Q: The target is the archaeal prefoldin subunit beta: MVELNLTPHLQEKLEQAQKLQGELEVIVAQRYQLEVSLKEVEKSLEELEKVGDDAPIYKHVGSILVRAKSKDEVKKELEEKKEMLELRIKAVQRQQELLQKKYEEIQREFAAAYGGGAVSG
The starting nanobody, numbered sequentially along the chain, is: DVQLVESGGGSVQAGGSLRLSCAASGRTSSLRAMAWFRQAPGKEREFVVAINWILGTPSYADSVKGRFTISVDNAKDTVYLQMNSLKPEDTAVYYCAAGRLIFYVAPAYDYWGLGTQVTVSS

A model of the two together, with the target as the first chain:
């Protein structure tokens, strides 16, 4: 694509596409990390349900391990974390969708300029 | 130096399946996009599918949606195209291409393989 004799308009659009692709890659990485964290919380909630109400439960507080006051305390904390992660994932998904739509518009402009008939479907 | 080598082409009857591979040697991190194009005799190359190695979400031509599936193996720098429910109109030389950005037009891609023939008989 480097040597296509781009108009000033299409050159600007190419630069925008490069930026959007970079932003999309960052957003996808963020979403992945949030989804991994969500899966870890869901696994912890699943395992917590197998534990008796009176069993000793320990949680990480930074680099130390602290005994929790109750199963219900840990469950509440994990449920709050789950909800926060779900909200953050939804926000990142909406941002990703917006960026993808902008990128697709540029793709359509290039298809129209350089032989959109070669792209079927 | 980037080289793309396609394999897996062949002859199959309508309704059959084939799996194409594209091995990319010398790929740099700037080559985010991998695509398959195809060219039937007397026609221009047409877009089939593309994928960004990082984004992972493929873009399919409407004519192949639901029948073709692209996947990647980052450890081997290899892209696969699973082609199911093949039709005679899928007969073409299939080319693997690599570039920096995903576009639906052939001039957007900097590197090309030599192609692999797919023939679907009725």
């Amino acid at each position: 694509m480097v040597e296509l004799n781009l108009t000033p308009h299409l050159q600007e659009k190419l630069e925008q596409a490069q930026k959007l692709q970079g932003e999309l890659e960052v957003i996808v990485a963020q979403r992945y990390q949030l989804e991994v964290s969500l899966k870890e919380v869901e696994k912890s909630l699943e395992e917590l349900e197998k534990v008796g109400d009176d069993a000793p439960i320990y949680k990480h507080v930074g680099s130390i391990l602290v005994r929790a006051k109750s199963k219900d305390e840990v469950k509440k904390e994990l449920e709050e974390k789950k909800e926060m992660l779900e909200l953050r994932i939804k926000a990142v998904q909406r941002q990703q969708e917006l960026l993808q739509k902008k990128y697709e518009e540029i793709q359509r402009e290039f298809a129209a300029a350089y032989g959109g008939g070669a792209v079927s479907g | 130096d980037v080289q793309l080598v396609e394999s897996g082409g062949g002859s199959v009857q309508a309704g059959g399946s084939l799996r194409l591979s594209c091995a990319a040697s010398g790929r740099t991190s700037s080559l985010r996009a991998m695509a398959w194009f195809r060219q039937a005799p007397g026609k221009e190359r047409e877009f089939v599918v593309a994928i960004n190695w990082i984004l992972g979400t493929p873009s399919y031509a409407d004519s192949v949606k639901g029948r073709f599936t692209i996947s990647v193996d980052n450890a081997k720098d290899t892209v696969y195209l699973q082609m199911n429910s093949l039709k005679p109109e899928d007969t073409a030389v299939y080319y693997c291409a690599a570039g920096r950005l995903i576009f639906y037009v052939a001039p957007a891609y900097d590197y090309w393989g030599l192609g692999t023939q797919v023939t679907v008989s009725s």

A: All structures and binding effects here are computed rather than measured, and may be mistaken.

Q: How does predicted affinity change with S59V, in CDR2?

A: It holds about steady. Ser59 has no stable target contact, and valine only grazes the target's Glu104, Val119 and Ser120. New hydrogen bonds from the binder's Asp62 and Lys65 to the target's C-terminal tail bring no clear gain. The starting design remains the reference.

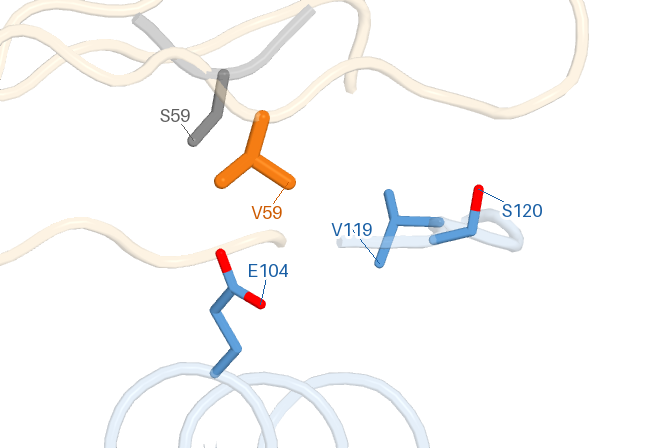
S59V near the target's Glu104, Val119 and Ser120, with the old side chain gray, the new one orange and target residues blue. Dashes in these pictures mark polar contacts in a single prediction; the text counts only contacts that most of the models share.

Q: Is A108M, in CDR3, positive, negative or null for predicted affinity?

A: Positive, most likely. Ala108 makes no lasting contact, whereas methionine reaches the target's Leu4 and Phe110. Its long, flexible side chain probably buries hydrophobic surface that alanine leaves open. This becomes the reference.

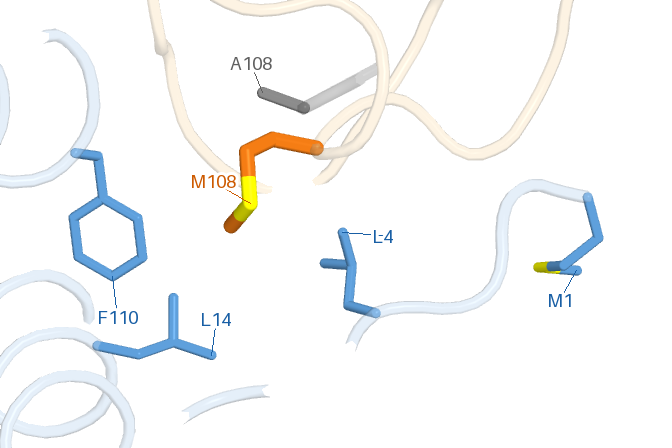
A108M with the target's Met1, Leu4, Leu14 and Phe110.

Q: Good or bad for binding: F103L with Y109M, both in CDR3?

A: Good, by the predictions. The binder's Phe103 lies against the target's Leu14, Gln107 and Phe110. Leucine keeps the last two and trades Leu14 for the target's Tyr103 and Ile106, perhaps fitting that helix better. Binder position 109 has no steady contact before or after. Neither edit can take sole credit, and both are carried forward.

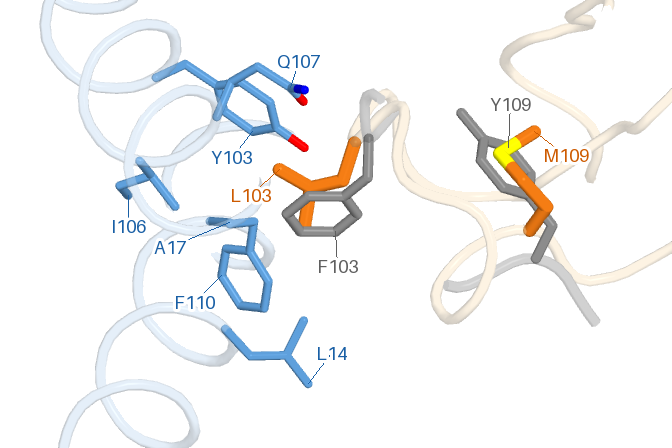
F103L and Y109M with the target's Leu14, Ala17, Tyr103, Ile106, Gln107 and Phe110.

Q: True or false: the variant with R32N in CDR1 and Y104G in CDR3 binds about as well as the reference?

A: False; it is predicted to bind far worse. In the reference, the binder's Arg32 forms a salt bridge with the target's Glu25, and its Tyr104 backbone hydrogen-bonds to the target's Gln107. The variant cannot be placed reliably, so its contacts are unknown. Losing the charge, loosening the loop with glycine, or both could be responsible.

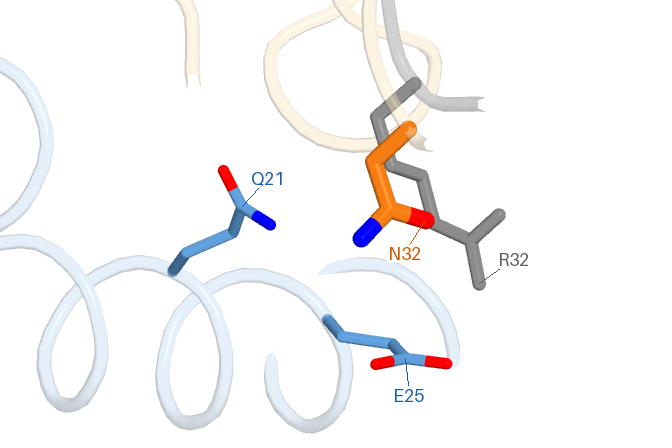
R32N with the target's Gln21 and Glu25.

Q: Better, worse or tie: W53L with S59V, both in CDR2?

A: Better, as modelled. Neither tryptophan nor leucine at binder position 53 holds a target contact. Ser59 only brushes the target's Ser120 and Gly121, while valine settles against Gly117 and Ala118, and the binder's framework Phe47 meets the target's Gly116 and Gly117. The tail may be finding a nonpolar resting place. S59V alone tied earlier, so the gain may depend on W53L or the intervening edits. This pair joins the reference.

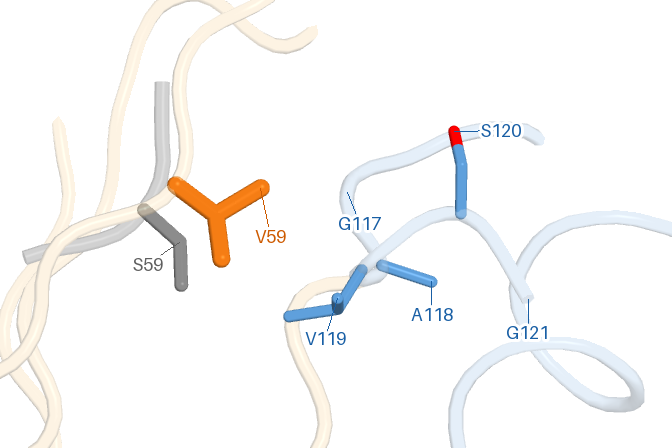
S59V beside the target's tail, Gly117 through Gly121.

Q: Relative to the reference, does L101K, in CDR3, bind tighter or looser?

A: Much looser, the predictions say. Leu101 rests on the target's Gln18; lysine keeps that contact and adds Leu14. A charge beside that hydrophobic residue, with no acidic partner, is plausibly costly. The binder's Ile102 also loses its backbone hydrogen bond to the target's Gln107.

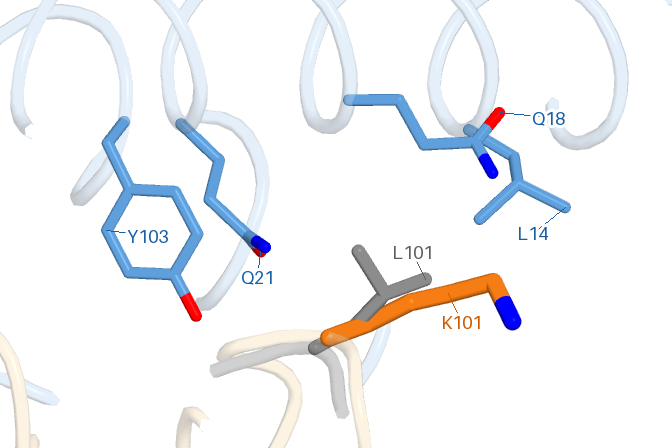
L101K with the target's Leu14, Gln18, Gln21 and Tyr103.

Q: What happens to predicted affinity with M108G?

A: It falls. Met108 sits among the target's Leu6, Leu14 and Phe110, while glycine merely skims Met1. Together with the gain from A108M, this suggests that filling this hydrophobic patch matters. Methionine stays.

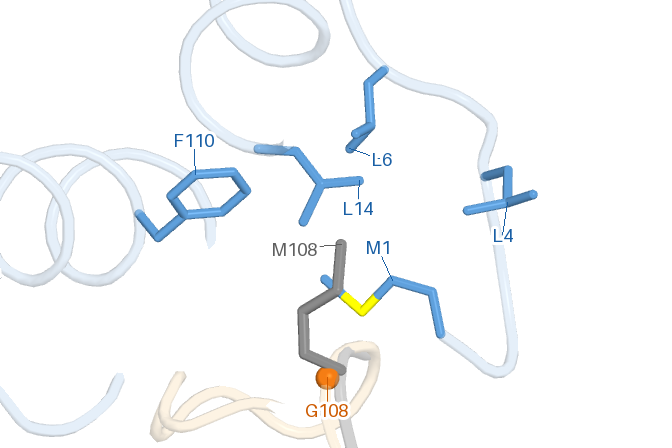
M108G with the target's Met1, Leu4, Leu6, Leu14 and Phe110.

Q: How does R32K with R100K, in CDR1 and CDR3, rate for predicted affinity?

A: Null, most likely. Lysine, like Arg32, lies against the target's Gln21 and Glu25 and forms the salt bridge with Glu25. Binder position 100 hydrogen-bonds to Gln21 through its backbone, which lysine also does. The reference keeps both arginines.

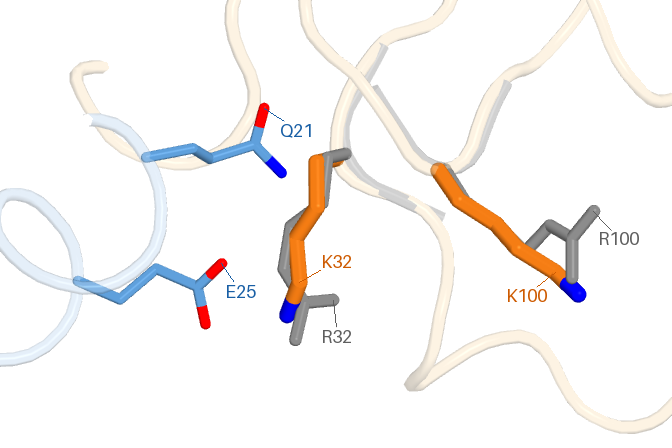
R32K and R100K with the target's Gln21 and Glu25.

Q: Is I102L with Y104M, both in CDR3, good or bad for binding?

A: Bad, as computed. The backbone of the binder's Ile102 hydrogen-bonds to the target's Gln21, Tyr103 and Gln107; leucine keeps only the first two bonds. The binder's Tyr104 lies against the target's Gly117 and bonds to it backbone to backbone, whereas methionine's backbone bonds to Gln107 instead. A weaker hold on the tail may contribute, but the edits cannot be separated.

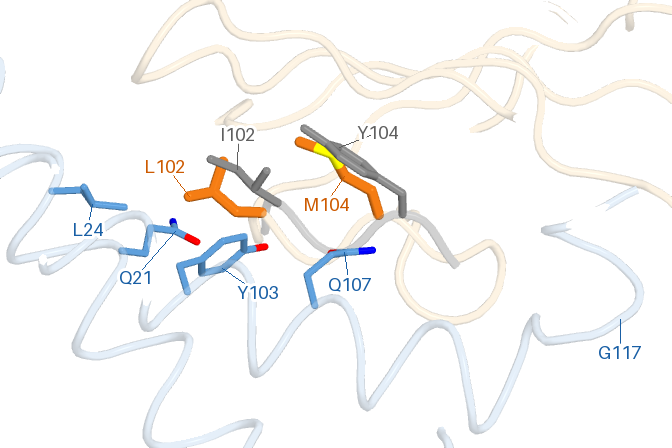
I102L and Y104M with the target's Gln21, Leu24, Tyr103, Gln107 and Gly117.

Q: Suppose V59L with M108Y binds about as well as the reference. True or false?

A: False; it is expected to bind worse. Leucine trades Val59's contacts with the target's Gly117 and Ala118 for Gln107 and Val119. Tyrosine keeps Met108's contacts with the target's Leu14 and Phe110, but exchanges Leu6 for Met1 and Leu4. Either bulkier side chain might disturb the fit.

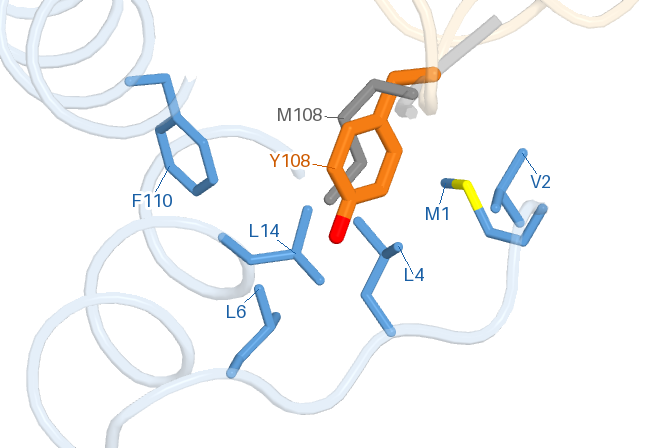
M108Y with the target's Met1, Val2, Leu4, Leu6, Leu14 and Phe110.

Q: Would you tag L101F with Y104F as better, worse or a tie?

A: Worse, by prediction. Phenylalanine at binder position 101 extends leucine's Gln18 contact to the target's Leu14, Ala17 and Gln21. At 104, phenylalanine leaves the target's Gly117 for Tyr103 and Gln107, and the binder's Ile102 loses its bond to Gln107. The extra packing apparently cannot offset this rearrangement.

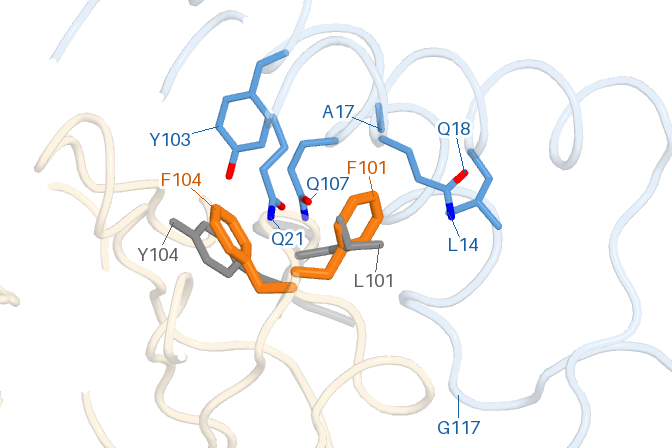
L101F and Y104F with the target's Leu14, Ala17, Gln18, Gln21, Tyr103, Gln107 and Gly117.

Q: Is I102M with Y104W a tighter or a looser binder than the reference?

A: Looser, as modelled. Methionine adds packing on the target's Leu24 but lacks Ile102's backbone bond to Gln107. Tryptophan contacts the target's Gln107 and Val119 and still hydrogen-bonds to Gly117, though without tyrosine's backbone-to-backbone pairing. Loop geometry may count for more here than added bulk.

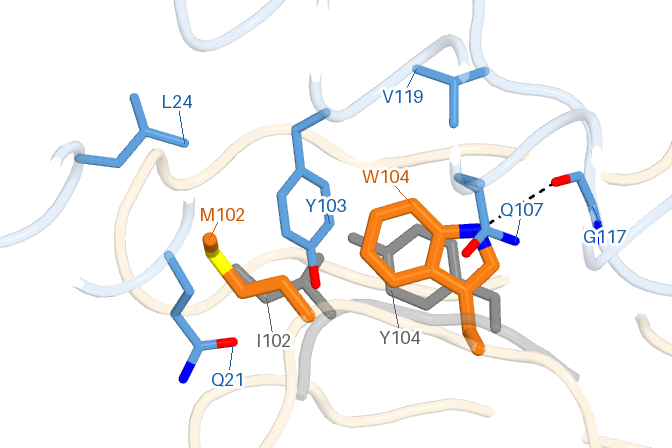
I102M and Y104W with the target's Gln21, Leu24, Tyr103, Gln107, Gly117 and Val119.

Q: Describe the change in predicted affinity from R32H with Y104T.

A: It drops. Histidine hydrogen-bonds to the target's Gln21 and Glu25 but, being mostly neutral, lacks Arg32's salt bridge. Threonine gives up Tyr104's hold on the target's Gly117 and bonds to Gln107. Either loss could explain the decline.

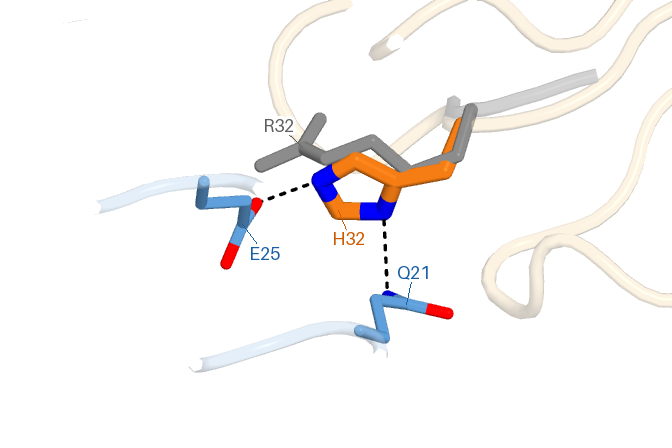
R32H with the target's Gln21 and Glu25.

Q: Positive, negative or null for predicted affinity: R32K with R100T?

A: Null, most likely. Lysine again preserves the salt bridge to the target's Glu25, and threonine retains Arg100's backbone bond to the target's Gln21. Binder position 100 seems to need neither length nor charge. The reference is unchanged.

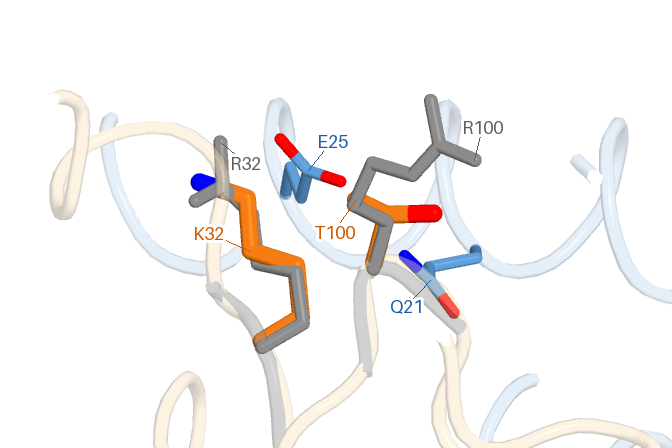
R32K and R100T with the target's Gln21 and Glu25.

Q: Good or bad for binding: L101F with Y104W?

A: Bad, the predictions suggest. Phenylalanine adds the target's Leu14 and Ala17 to Leu101's Gln18 contact. Tryptophan leaves the target's Gly117 and bonds to Tyr103 and Gln107, while the binder's Ile102 loses its Gln107 bond. The larger rings may shift CDR3, though neither edit is tested alone.

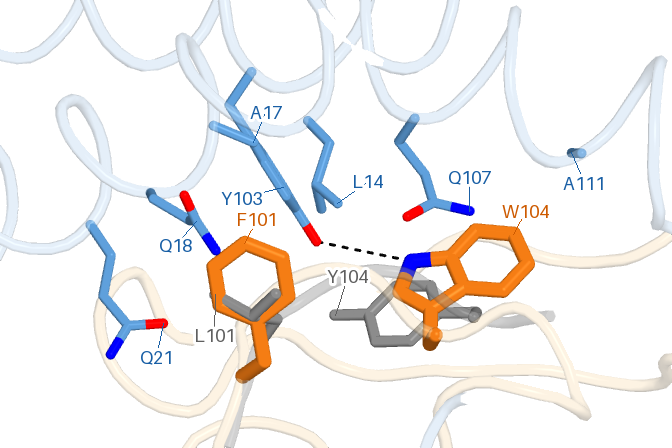
Y104W and L101F with the target's Leu14, Ala17, Gln18, Gln21, Tyr103, Gln107 and Ala111.

Q: Which design is best overall?

A: The one carrying W53L, S59V, F103L, A108M and Y109M. It is predicted to bind far better than the start, with moderate confidence in the modelled interface.

Its sequence is: DVQLVESGGGSVQAGGSLRLSCAASGRTSSLRAMAWFRQAPGKEREFVVAINLILGTPVYADSVKGRFTISVDNAKDTVYLQMNSLKPEDTAVYYCAAGRLILYVAPMMDYWGLGTQVTVSS

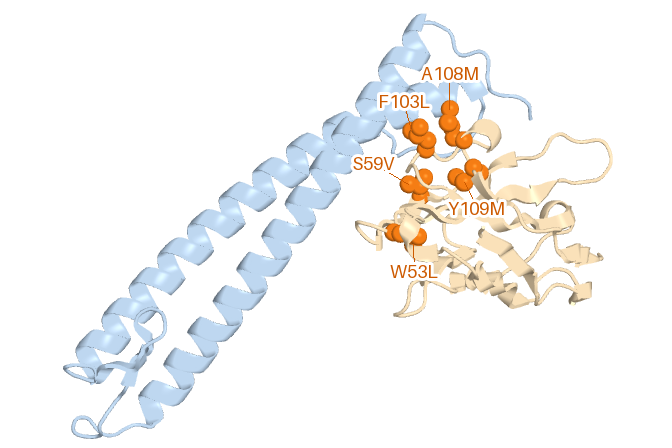
The final complex, with the target pale blue, the binder pale orange and side chains that differ from the start as orange spheres.

Q: What does this target want from a binder?

A: The predictions favor hydrophobic CDR3 side chains around the target's Phe110. Methionine at binder position 108 has the clearest support, joined by the binder's Leu103 and Val105. In CDR2, Ile54 and Leu55 cover the target's Leu24, Glu25 and Val28, while the binder's Val59, Phe47 and Tyr104 hold the glycine-rich tail.

They also favor arginine or lysine at binder position 32, opposite the target's Glu25, and a CDR3 backbone that bonds to the target's Gln21, Tyr103 and Gln107. Isoleucine at binder position 102 supplies those bonds, while position 100 tolerates different side chains.

The clearest things to avoid in the binder are lysine in place of Leu101 and a tiny side chain at 108. Every variant replacing Tyr104 is also predicted to bind worse, although each carries a second edit. Extra bulk and extra contacts alone do not reliably improve predicted binding.